The starting design is a nanobody, a single antibody domain of 122 residues, modelled against D-aminoacyl-tRNA deacylase from Phycisphaerae. The target sequence used here may be one domain of the protein. Enzymes of this family remove D-amino acids that have been wrongly loaded onto tRNA. Each effect on binding described below is a computational call, based on how a structure prediction model scored the interface, and the structures are predicted too; nothing here has been measured.

Target sequence: MICIVQRVLEAHVSVGHEVVGRIGSGLVVLAAVQRRDTEADITWTAGKLTTLRIFPSADGQKNFDRDVKEIGGGILLVSNFTVAAATAKGRRPSLDNAADPAAGRVMFDKLLAAVAATGIPTATGRFGADMAVHLVNDGPVTMIVESPIRATAQET

Starting nanobody: QVQLQESGGGLVQAGGSLRLSCAVSGSSFSLVLTDWYRQAPGKQRELVASLTSDGSTDYADSVKGRFTITRDNAKNTVYLQMNSLKPEDTAVYYCHALVRLFTPGGLHRAYWGQGTQVTVSS

A model of the two together, with the target as the first chain:
């Protein structure tokens, strides 16, 4: 599972003219379910997203000191399968590693459930819709979070 | 508040069938994902079946072709039809639901049921 994680001052997703998910300070996560992803990848990814220390200390002396829960922030989790694209060969992206839409939907919703179970304010877009993602990146701070192939299962 | 109530567990002979039910009660939410998990003694809780709001399903390899997850939207009830039961299906079965709350931000919450025992005798 591959995620693009952005630290934000605020974010929301709209479909047409409707805001379908919104947060204040926290993380925007553009998540791609890969064909090989299992429940272990969900558990690992949810654990990483919710504990990653990418927020500054309260006194501002450390740049990467606190996780999203410690700052009282939210997570806006957005399905974005093109994050799994391979771009190294030719001029056309390859999506061979991306999960099929039905399997990807189930796995994405499981990730969403795992994140929501932590009690962090959690919102999402609309799976498979044409979405406008609005965000103010705070920093900027952007990180790639990719689950390891042989990850050990973790509690959520 | 949202609450999950499982029923339909019990003792059954190998090769038999059971239908588990999970009634989801409460107000001001929509169901996003409903799952069945199971936990055998001394083992980790494992996912058995999943059903999304658009009807997509997923099953553990050990239950494919034998178990079927369905939902009755009018009753907010999720079912697990378990056929051709084996002794290794013996476990506590848990209902799990992800809901979207009717809030301006569209917040999501996850809920667990209390579990229902399924015992398959050889």
């Amino acid at each position: 599972m591959i995620c693009i994680v952005q630290r934000v001052l605020e974010a929301h997703v709209s479909v047409g003219h409707e805001v379908v998910g919104r947060i204040g300070s926290g993380l925007v996560v553009l998540a791609a379910v890969q064909r090989r992803d299992t429940e272990a990848d969900i558990t690992w990814t949810a654990g990483k997203l919710t504990t990653l220390r990418i927020f500054p200390s309260a006194d501002g002396q450390k740049n990467f000191d606190r996780d999203v829960k410690e700052i009282g922030g939210g997570i806006l989790l957005v399905s974005n399968f093109t994050v799994a694209a391979a771009t190294a060969k030719g001029r056309r992206p390859s999506l061979d590693n991306a999960a099929d839409p039905a399997a990807g939907r189930v796995m994405f919703d499981k990730l969403l459930a795992a994140v929501a179970a932590t009690g962090i304010p959690t919102a999402t877009g609309r799976f498979g819709a044409d979405m406008a993602v609005h965000l103010v990146n705070d920093g900027p701070v952007t990180m790639i979070v990719e689950s390891p192939i042989r990850a050990t299962a973790q509690e959520t | 508040q949202v609450q999950l109530q499982e029923s339909g567990g019990g003792l059954v002979q190998a090769g038999g069938s059971l239908r588990l039910s999970c009634a989801v009660s409460g107000s001001s939410f929509s169901l996003v994902l409903t799952d069945w998990y199971r936990q055998a003694p001394g083992k980790q809780r494992e996912l058995v079946a999943s059903l999304t709001s658009d009807g997509s399903t997923d099953y553990a390899d050990s239950v494919k072709g034998r178990f079927t997850i369905t939902r009755d939207n009018a009753k907010n009830t999720v079912y697990l039809q378990m056929n051709s039961l084996k002794p290794e299906d013996t476990a506590v079965y848990y209902c799990h639901a992800l809901v979207r709350l009717f809030t301006p931000g569209g917040l999501h919450r996850a809920y667990w049921g209390q579990g229902t025992q399924v015992t398959v005798s050889s």

Residues are numbered straight along each chain, not by an antibody numbering scheme. In the model, the nanobody's CDR2 lies over helical target residues. Its D54 forms a salt bridge with the target's R105, its S53 hydrogen-bonds to the same arginine, and its T52 rests on R105 and V106. The nanobody's D58 pairs with the target's K110, although it also sits near E39, which carries the same negative charge. L33 in CDR1 and L47 in the framework add greasy contacts around K110, with L33 also touching D109.

CDR3 covers the rest of the site. Its L98 sits against the target's L112 and A113, L107 against P121, H108 against L112 and T124, and A110 against A117. R100 hydrogen-bonds to the backbone of V20, while the nanobody's own backbone at G105 and H108 bonds to the target's backbone at R22 and T122. So one side of the site is rich in charge, and the other mixes small greasy residues with exposed backbone.

From here, mutations are tried in turn, each on the best design so far, which is called the parent sequence.

The first mutant carries R to V at position 100, in CDR3. It is a poorer predicted binder than the parent sequence, which stays as it was. In the parent, the R100 side chain hydrogen-bonds to the backbone of the target's V20. Valine has no polar group with which to replace that bond, which probably contributes to the drop. The model doesn't place the mutant with confidence, so its new contacts can't be read.

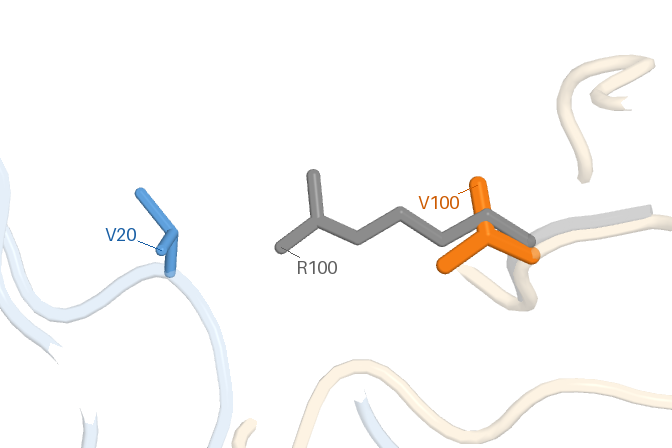
R to V at position 100, with the old side chain in gray, the new one in orange and the target's V20 in blue. Here and below, any dashes link polar atoms that lie close in one sampled model; some don't hold up in repeat predictions, and the text doesn't count them.

Next comes S to I at position 56, in CDR2. This mutation is expected to help binding, and it is carried forward into the parent sequence. The small, polar S56 only grazes the target's A102 and V106. I56 rests firmly against both and also reaches R105. A larger, greasier side chain plausibly suits this patch because it covers more of the nonpolar surface there.

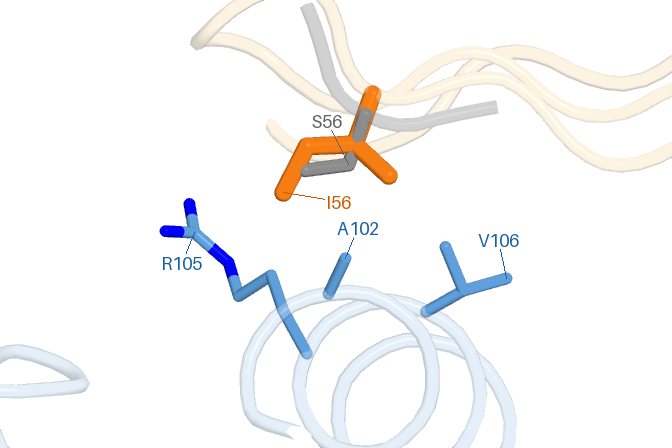
S to I at position 56, shown with the target's A102, R105 and V106.

The following mutant has L to Y at position 98, in CDR3. It is computed to be strongly unfavorable, so the parent sequence keeps its leucine. L98 sits against the target's L112 and A113, a greasy pair that matches it well. Tyrosine is bulkier and carries a polar hydroxyl, and one or both may be unwelcome here. With no reliable placement for this mutant, the contacts can't say which.

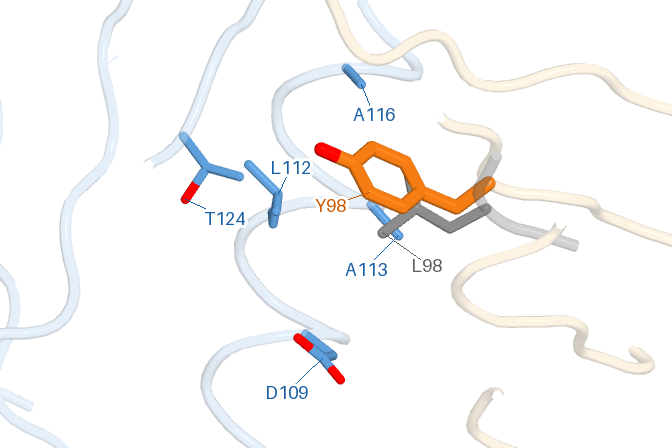
L to Y at position 98, shown with the target's D109, L112, A113, A116 and T124.

R to V at position 100 now returns, this time in a parent sequence that contains I56. The mutation is expected to hurt binding badly, a larger drop than it showed in the starting design, and it is not kept. Here the outcome comes with a clearer view of the contacts: R100 bonds to the backbone of the target's V20, while V100 holds no lasting contact with the target at all. The loss of a polar partner again looks like the likeliest reason.

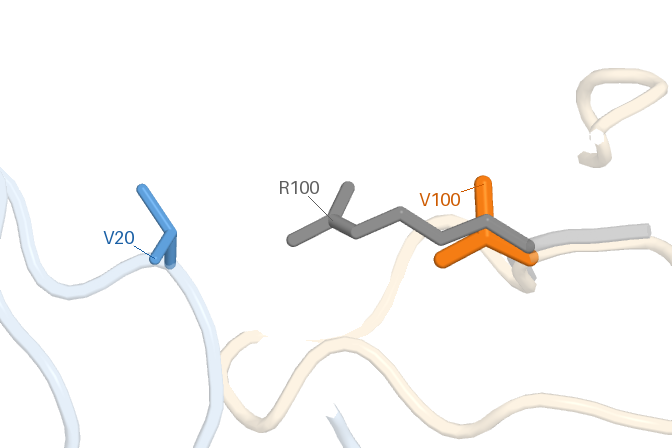
R to V at position 100 in the parent sequence carrying I56, shown with the target's V20.

At position 105, also in CDR3, the mutation is G to E. The mutant is a better predicted binder, and E105 joins I56 in the parent sequence. The listed contact doesn't change: before and after, the nanobody's backbone at this position hydrogen-bonds to the backbone of the target's R22. The contacts therefore don't explain the gain. One possibility is that glutamate's negative charge is simply favorable near the positive charge of R22, though the model shows no salt bridge between them.

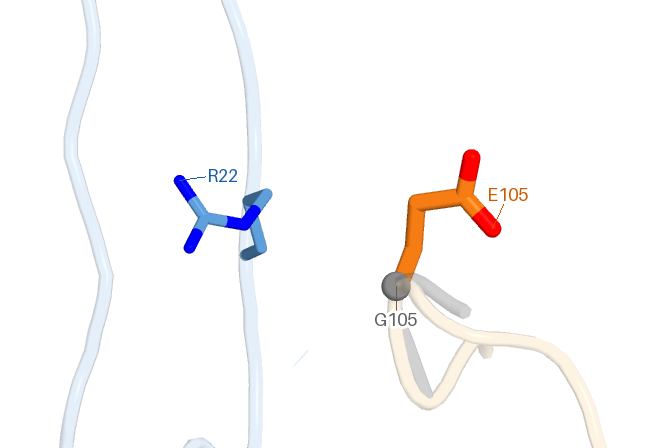
G to E at position 105, shown with the target's R22.

Three mutations arrive together in the next mutant: V to S at position 32 and L to Y at position 33, both in CDR1, and T to H at position 52 in CDR2. The combination is computed to be highly unfavorable, and the parent sequence stays put. V32 had only a slight touch on the target's D109, and S32 has no stable contact. Y33 keeps D109 and gains A113 but gives up K110. H52 still rests on V106 and adds a hydrogen bond to D109. Elsewhere, L47 loses K110, I56 loses R105 and D58 loses its packing on V106. The new contacts may not make up for those losses, but the three mutations can't be judged separately.

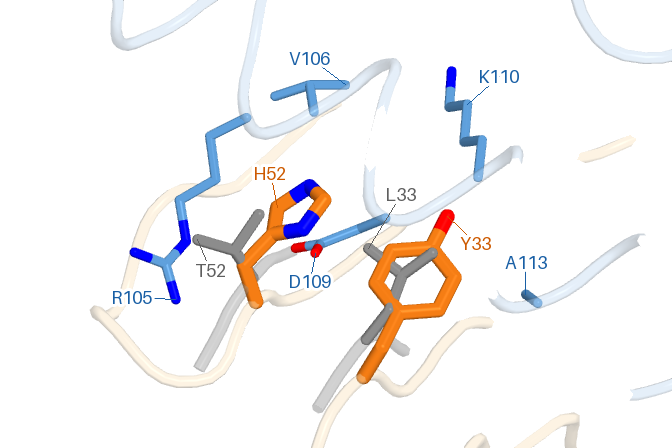
L to Y at position 33 and T to H at position 52, shown with the target's R105, V106, D109, K110 and A113.

Position 100 comes up again, now with R to Y. This mutant is a far poorer predicted binder, and arginine remains in the parent sequence. Tyrosine, unlike valine, can form hydrogen bonds, yet Y100 finds no stable contact with the target, and the bond from R100 to the V20 backbone is gone. Some polarity is evidently not enough in the model; arginine's longer, charged side chain may be what the spot needs.

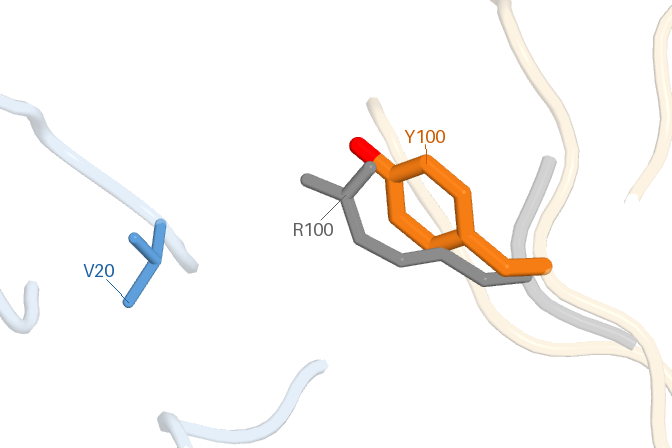
R to Y at position 100, shown with the target's V20.

In CDR1, the next mutation is L to V at position 33. It is expected to hurt binding severely, so L33 stays. Leucine touches both D109 and K110 of the target, whereas valine, also greasy but smaller, keeps only D109. The effects spread to neighboring CDR2, where T52 loses its packing on V106 and S53 loses its hydrogen bond to R105. The shorter side chain probably leaves K110 less well covered.

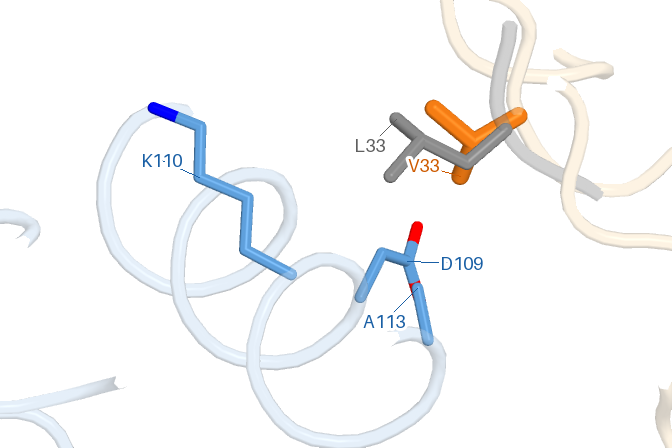
L to V at position 33, shown with the target's D109, K110 and A113.

Three CDR3 mutations are then made at once: H to L at position 96, H to L at position 108, and A to N at position 110. Together they are computed to be favorable, and all three enter the parent sequence. H96 had a marginal touch on the target's A113, and L96 has no lasting contact. L108 keeps the nanobody's backbone bond to T122 and rests on L112, T122, A123 and T124, a wider area than H108 covered. At position 110, alanine's packing on A117 gives way to a hydrogen bond from the asparagine side chain to the backbone of A113. The broader greasy contact and the new polar one both look plausible as sources of the gain, but this mutant can't divide the credit.

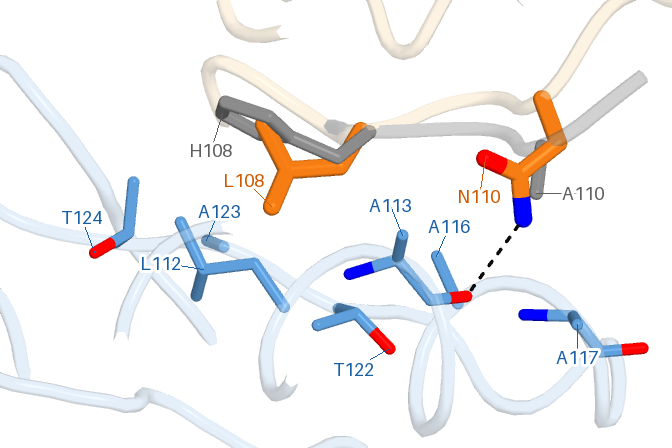
H to L at position 108 and A to N at position 110, shown with the target's L112, A113, A116, A117, T122, A123 and T124.

Back in CDR2, the mutation is S to Y at position 50. The mutant is a much poorer predicted binder than the parent sequence and is set aside. S50 only skims the target's V106 and K110, so little contact is there to lose. The likelier problem is size, with a large aromatic ring replacing a small side chain beside the target. That remains a guess, because the model gives no trustworthy placement for Y50.

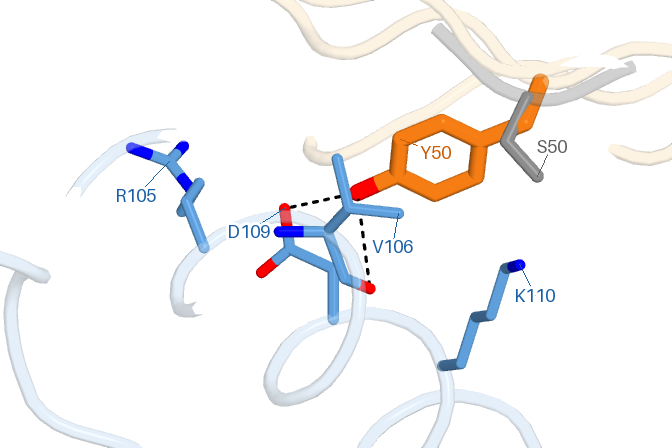
S to Y at position 50, shown with the target's R105, V106, D109 and K110.

Close by, S to K at position 53 is tried. Its predicted effect on binding is strongly unfavorable, and the serine is retained. S53 hydrogen-bonds to the target's R105. Lysine brings a positive charge towards that positively charged arginine, so repulsion is a reasonable suspicion, although the mutant's own pose is too uncertain to confirm it.

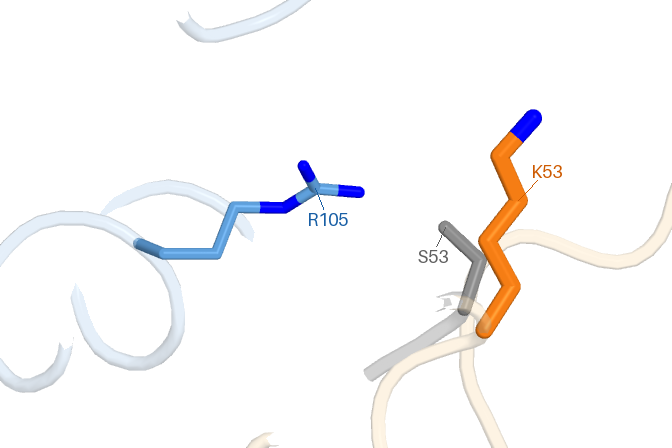
S to K at position 53, with the mutant laid onto the earlier design's pose beside the target's R105.

Position 110 is changed once more, from N to Y. The mutant is expected to bind far less well, and the parent sequence keeps N110. Asparagine's side chain hydrogen-bonds to the backbone of the target's A113. Y110 drops that bond and lies against A116 and A117 instead. Greasy contact with these alanines apparently doesn't compensate for the lost polar one, at least with a side chain as bulky as tyrosine.

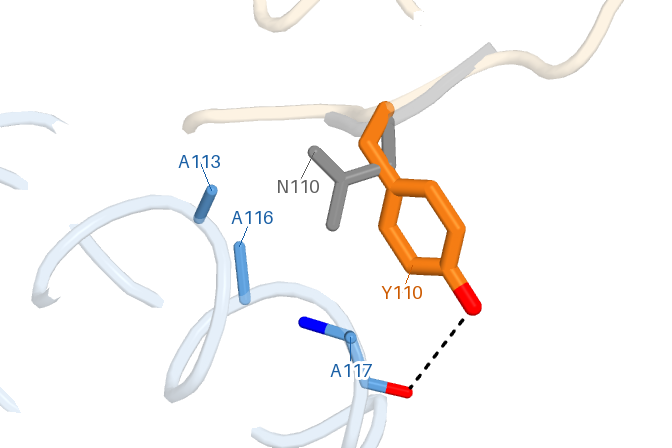
N to Y at position 110, shown with the target's A113, A116 and A117.

The mutation at position 106, in CDR3, is G to T. It makes for a far poorer predicted binder, and the glycine stays. G106 has only faint contact with the target's V20, T122 and A123, while T106 gains a hydrogen bond from its side chain to the V20 backbone. Judged by contacts alone, that should look like an improvement, so they don't explain the result. Glycine is the smallest residue, and there may be little room for anything larger.

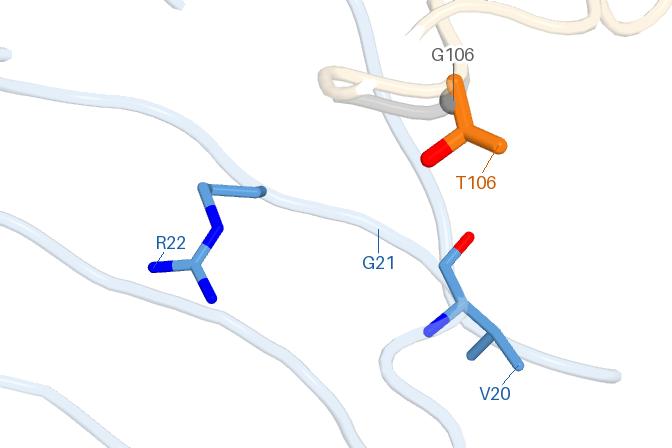
G to T at position 106, shown with the target's V20, G21 and R22.

L98 is tested again, now with L to S. This mutant is a poorer predicted binder, though the drop is less severe than the one computed for tyrosine in an earlier parent sequence. The leucine is kept. S98 loses L112 and only brushes A113, while V32 nearby picks up contact with the target's D109. Serine is small and polar, so it offers little to a greasy pair.

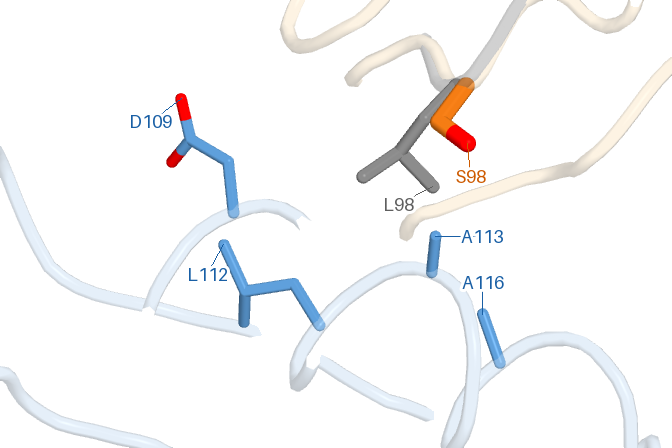
L to S at position 98, shown with the target's D109, L112, A113 and A116.

At position 108, the mutation is L to Q. It is computed to be very unfavorable, and L108 remains in the parent sequence. The leucine rests on L112, T122, A123 and T124 of the target, and the nanobody's backbone there bonds to T122. Glutamine is similar in length but polar, which probably suits this partly greasy surface less. The model is not sure where the mutant sits, so the fate of each contact is unknown.

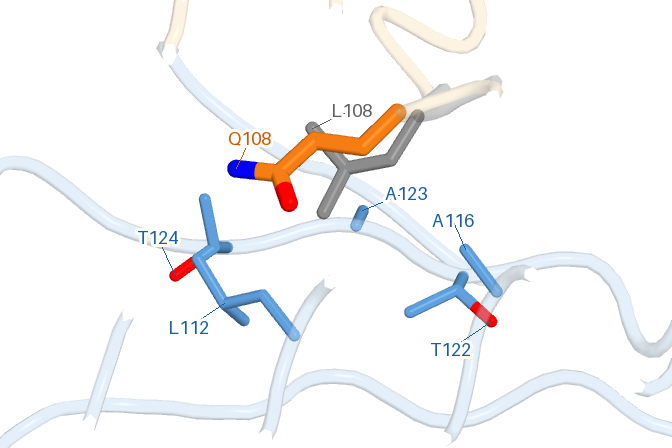
L to Q at position 108, with the mutant laid onto the earlier design's pose beside the target's L112, A116, T122, A123 and T124.

Neighboring L107 is cut back from L to A. Binding is expected to suffer heavily, and the parent sequence is unchanged. L107 rests on the target's P121; A107 no longer does, and has just a weak touch on T122. Alanine is still nonpolar, so the likely shortfall is size.

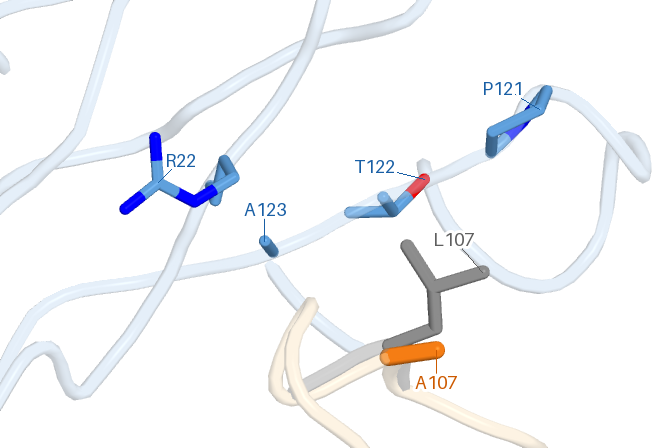
L to A at position 107, shown with the target's R22, P121, T122 and A123.

The same position is then changed from L to R. This mutant, too, is a far poorer predicted binder, and L107 stays. Arginine has length to spare, but it puts a positive charge where a greasy side chain had met P121, with the target's positively charged R22 also in the area. That charge is a plausible cause, but without a dependable pose the contacts can't settle it.

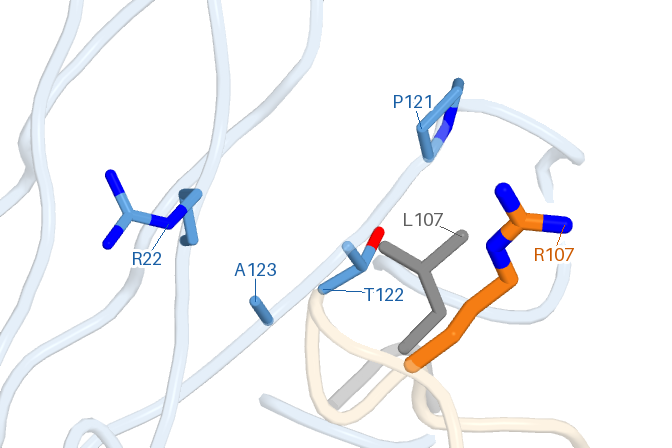
L to R at position 107, with the mutant laid onto the earlier design's pose beside the target's R22, P121, T122 and A123.

The best design overall is therefore the parent sequence as it now stands: the starting nanobody with I56, L96, E105, L108 and N110. It is a far better predicted binder than the starting design, and the model is confident in its interface. R100 now hydrogen-bonds to the backbone of the target's G125 as well as V20.

Final nanobody: QVQLQESGGGLVQAGGSLRLSCAVSGSSFSLVLTDWYRQAPGKQRELVASLTSDGITDYADSVKGRFTITRDNAKNTVYLQMNSLKPEDTAVYYCLALVRLFTPEGLLRNYWGQGTQVTVSS

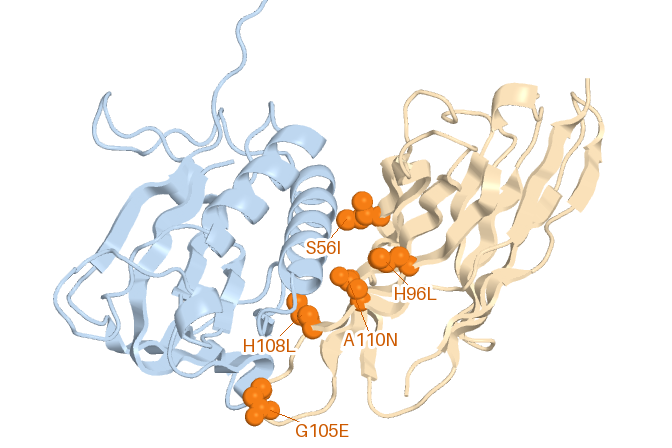
The whole final complex, with the target in pale blue, the nanobody in pale orange and the side chains that differ from the start as orange spheres.

What does this target want from a binder? On the charged side of the site, the predictions favor a small, hydrogen-bonding serine at position 53, facing R105, and disfavor lysine there. D54 and D58 form salt bridges with R105 and K110 throughout the reasoning above, but neither was mutated, so their importance is inferred from contacts alone. Position 56 favors greasy isoleucine over serine. Position 33 favors leucine: valine fares far worse, and tyrosine does too, though only alongside two other mutations. Position 50 is better left small than given a tyrosine.

Across CDR3, the predictions favor leucine at 98, 107 and 108. At 98, both tyrosine and serine do worse; at 107, both alanine and arginine; at 108, glutamine. Leucine replaced histidine at 108 only as part of a group, so its own share of that gain is unknown. The same doubt covers L96, which has no stable target contact, and N110, though swapping that asparagine for tyrosine is clearly disfavored.

Position 100 calls for arginine, since neither valine nor tyrosine replaces its bond to the target's backbone. Glutamate is favored over glycine at 105, for reasons the contacts don't show, while 106 favors glycine over threonine. In short, the predictions favor well-sized greasy side chains over the nonpolar patches, polar or negatively charged groups near R105 and K110, and caution about adding bulk or positive charge, even when a mutation seems to offer a new contact.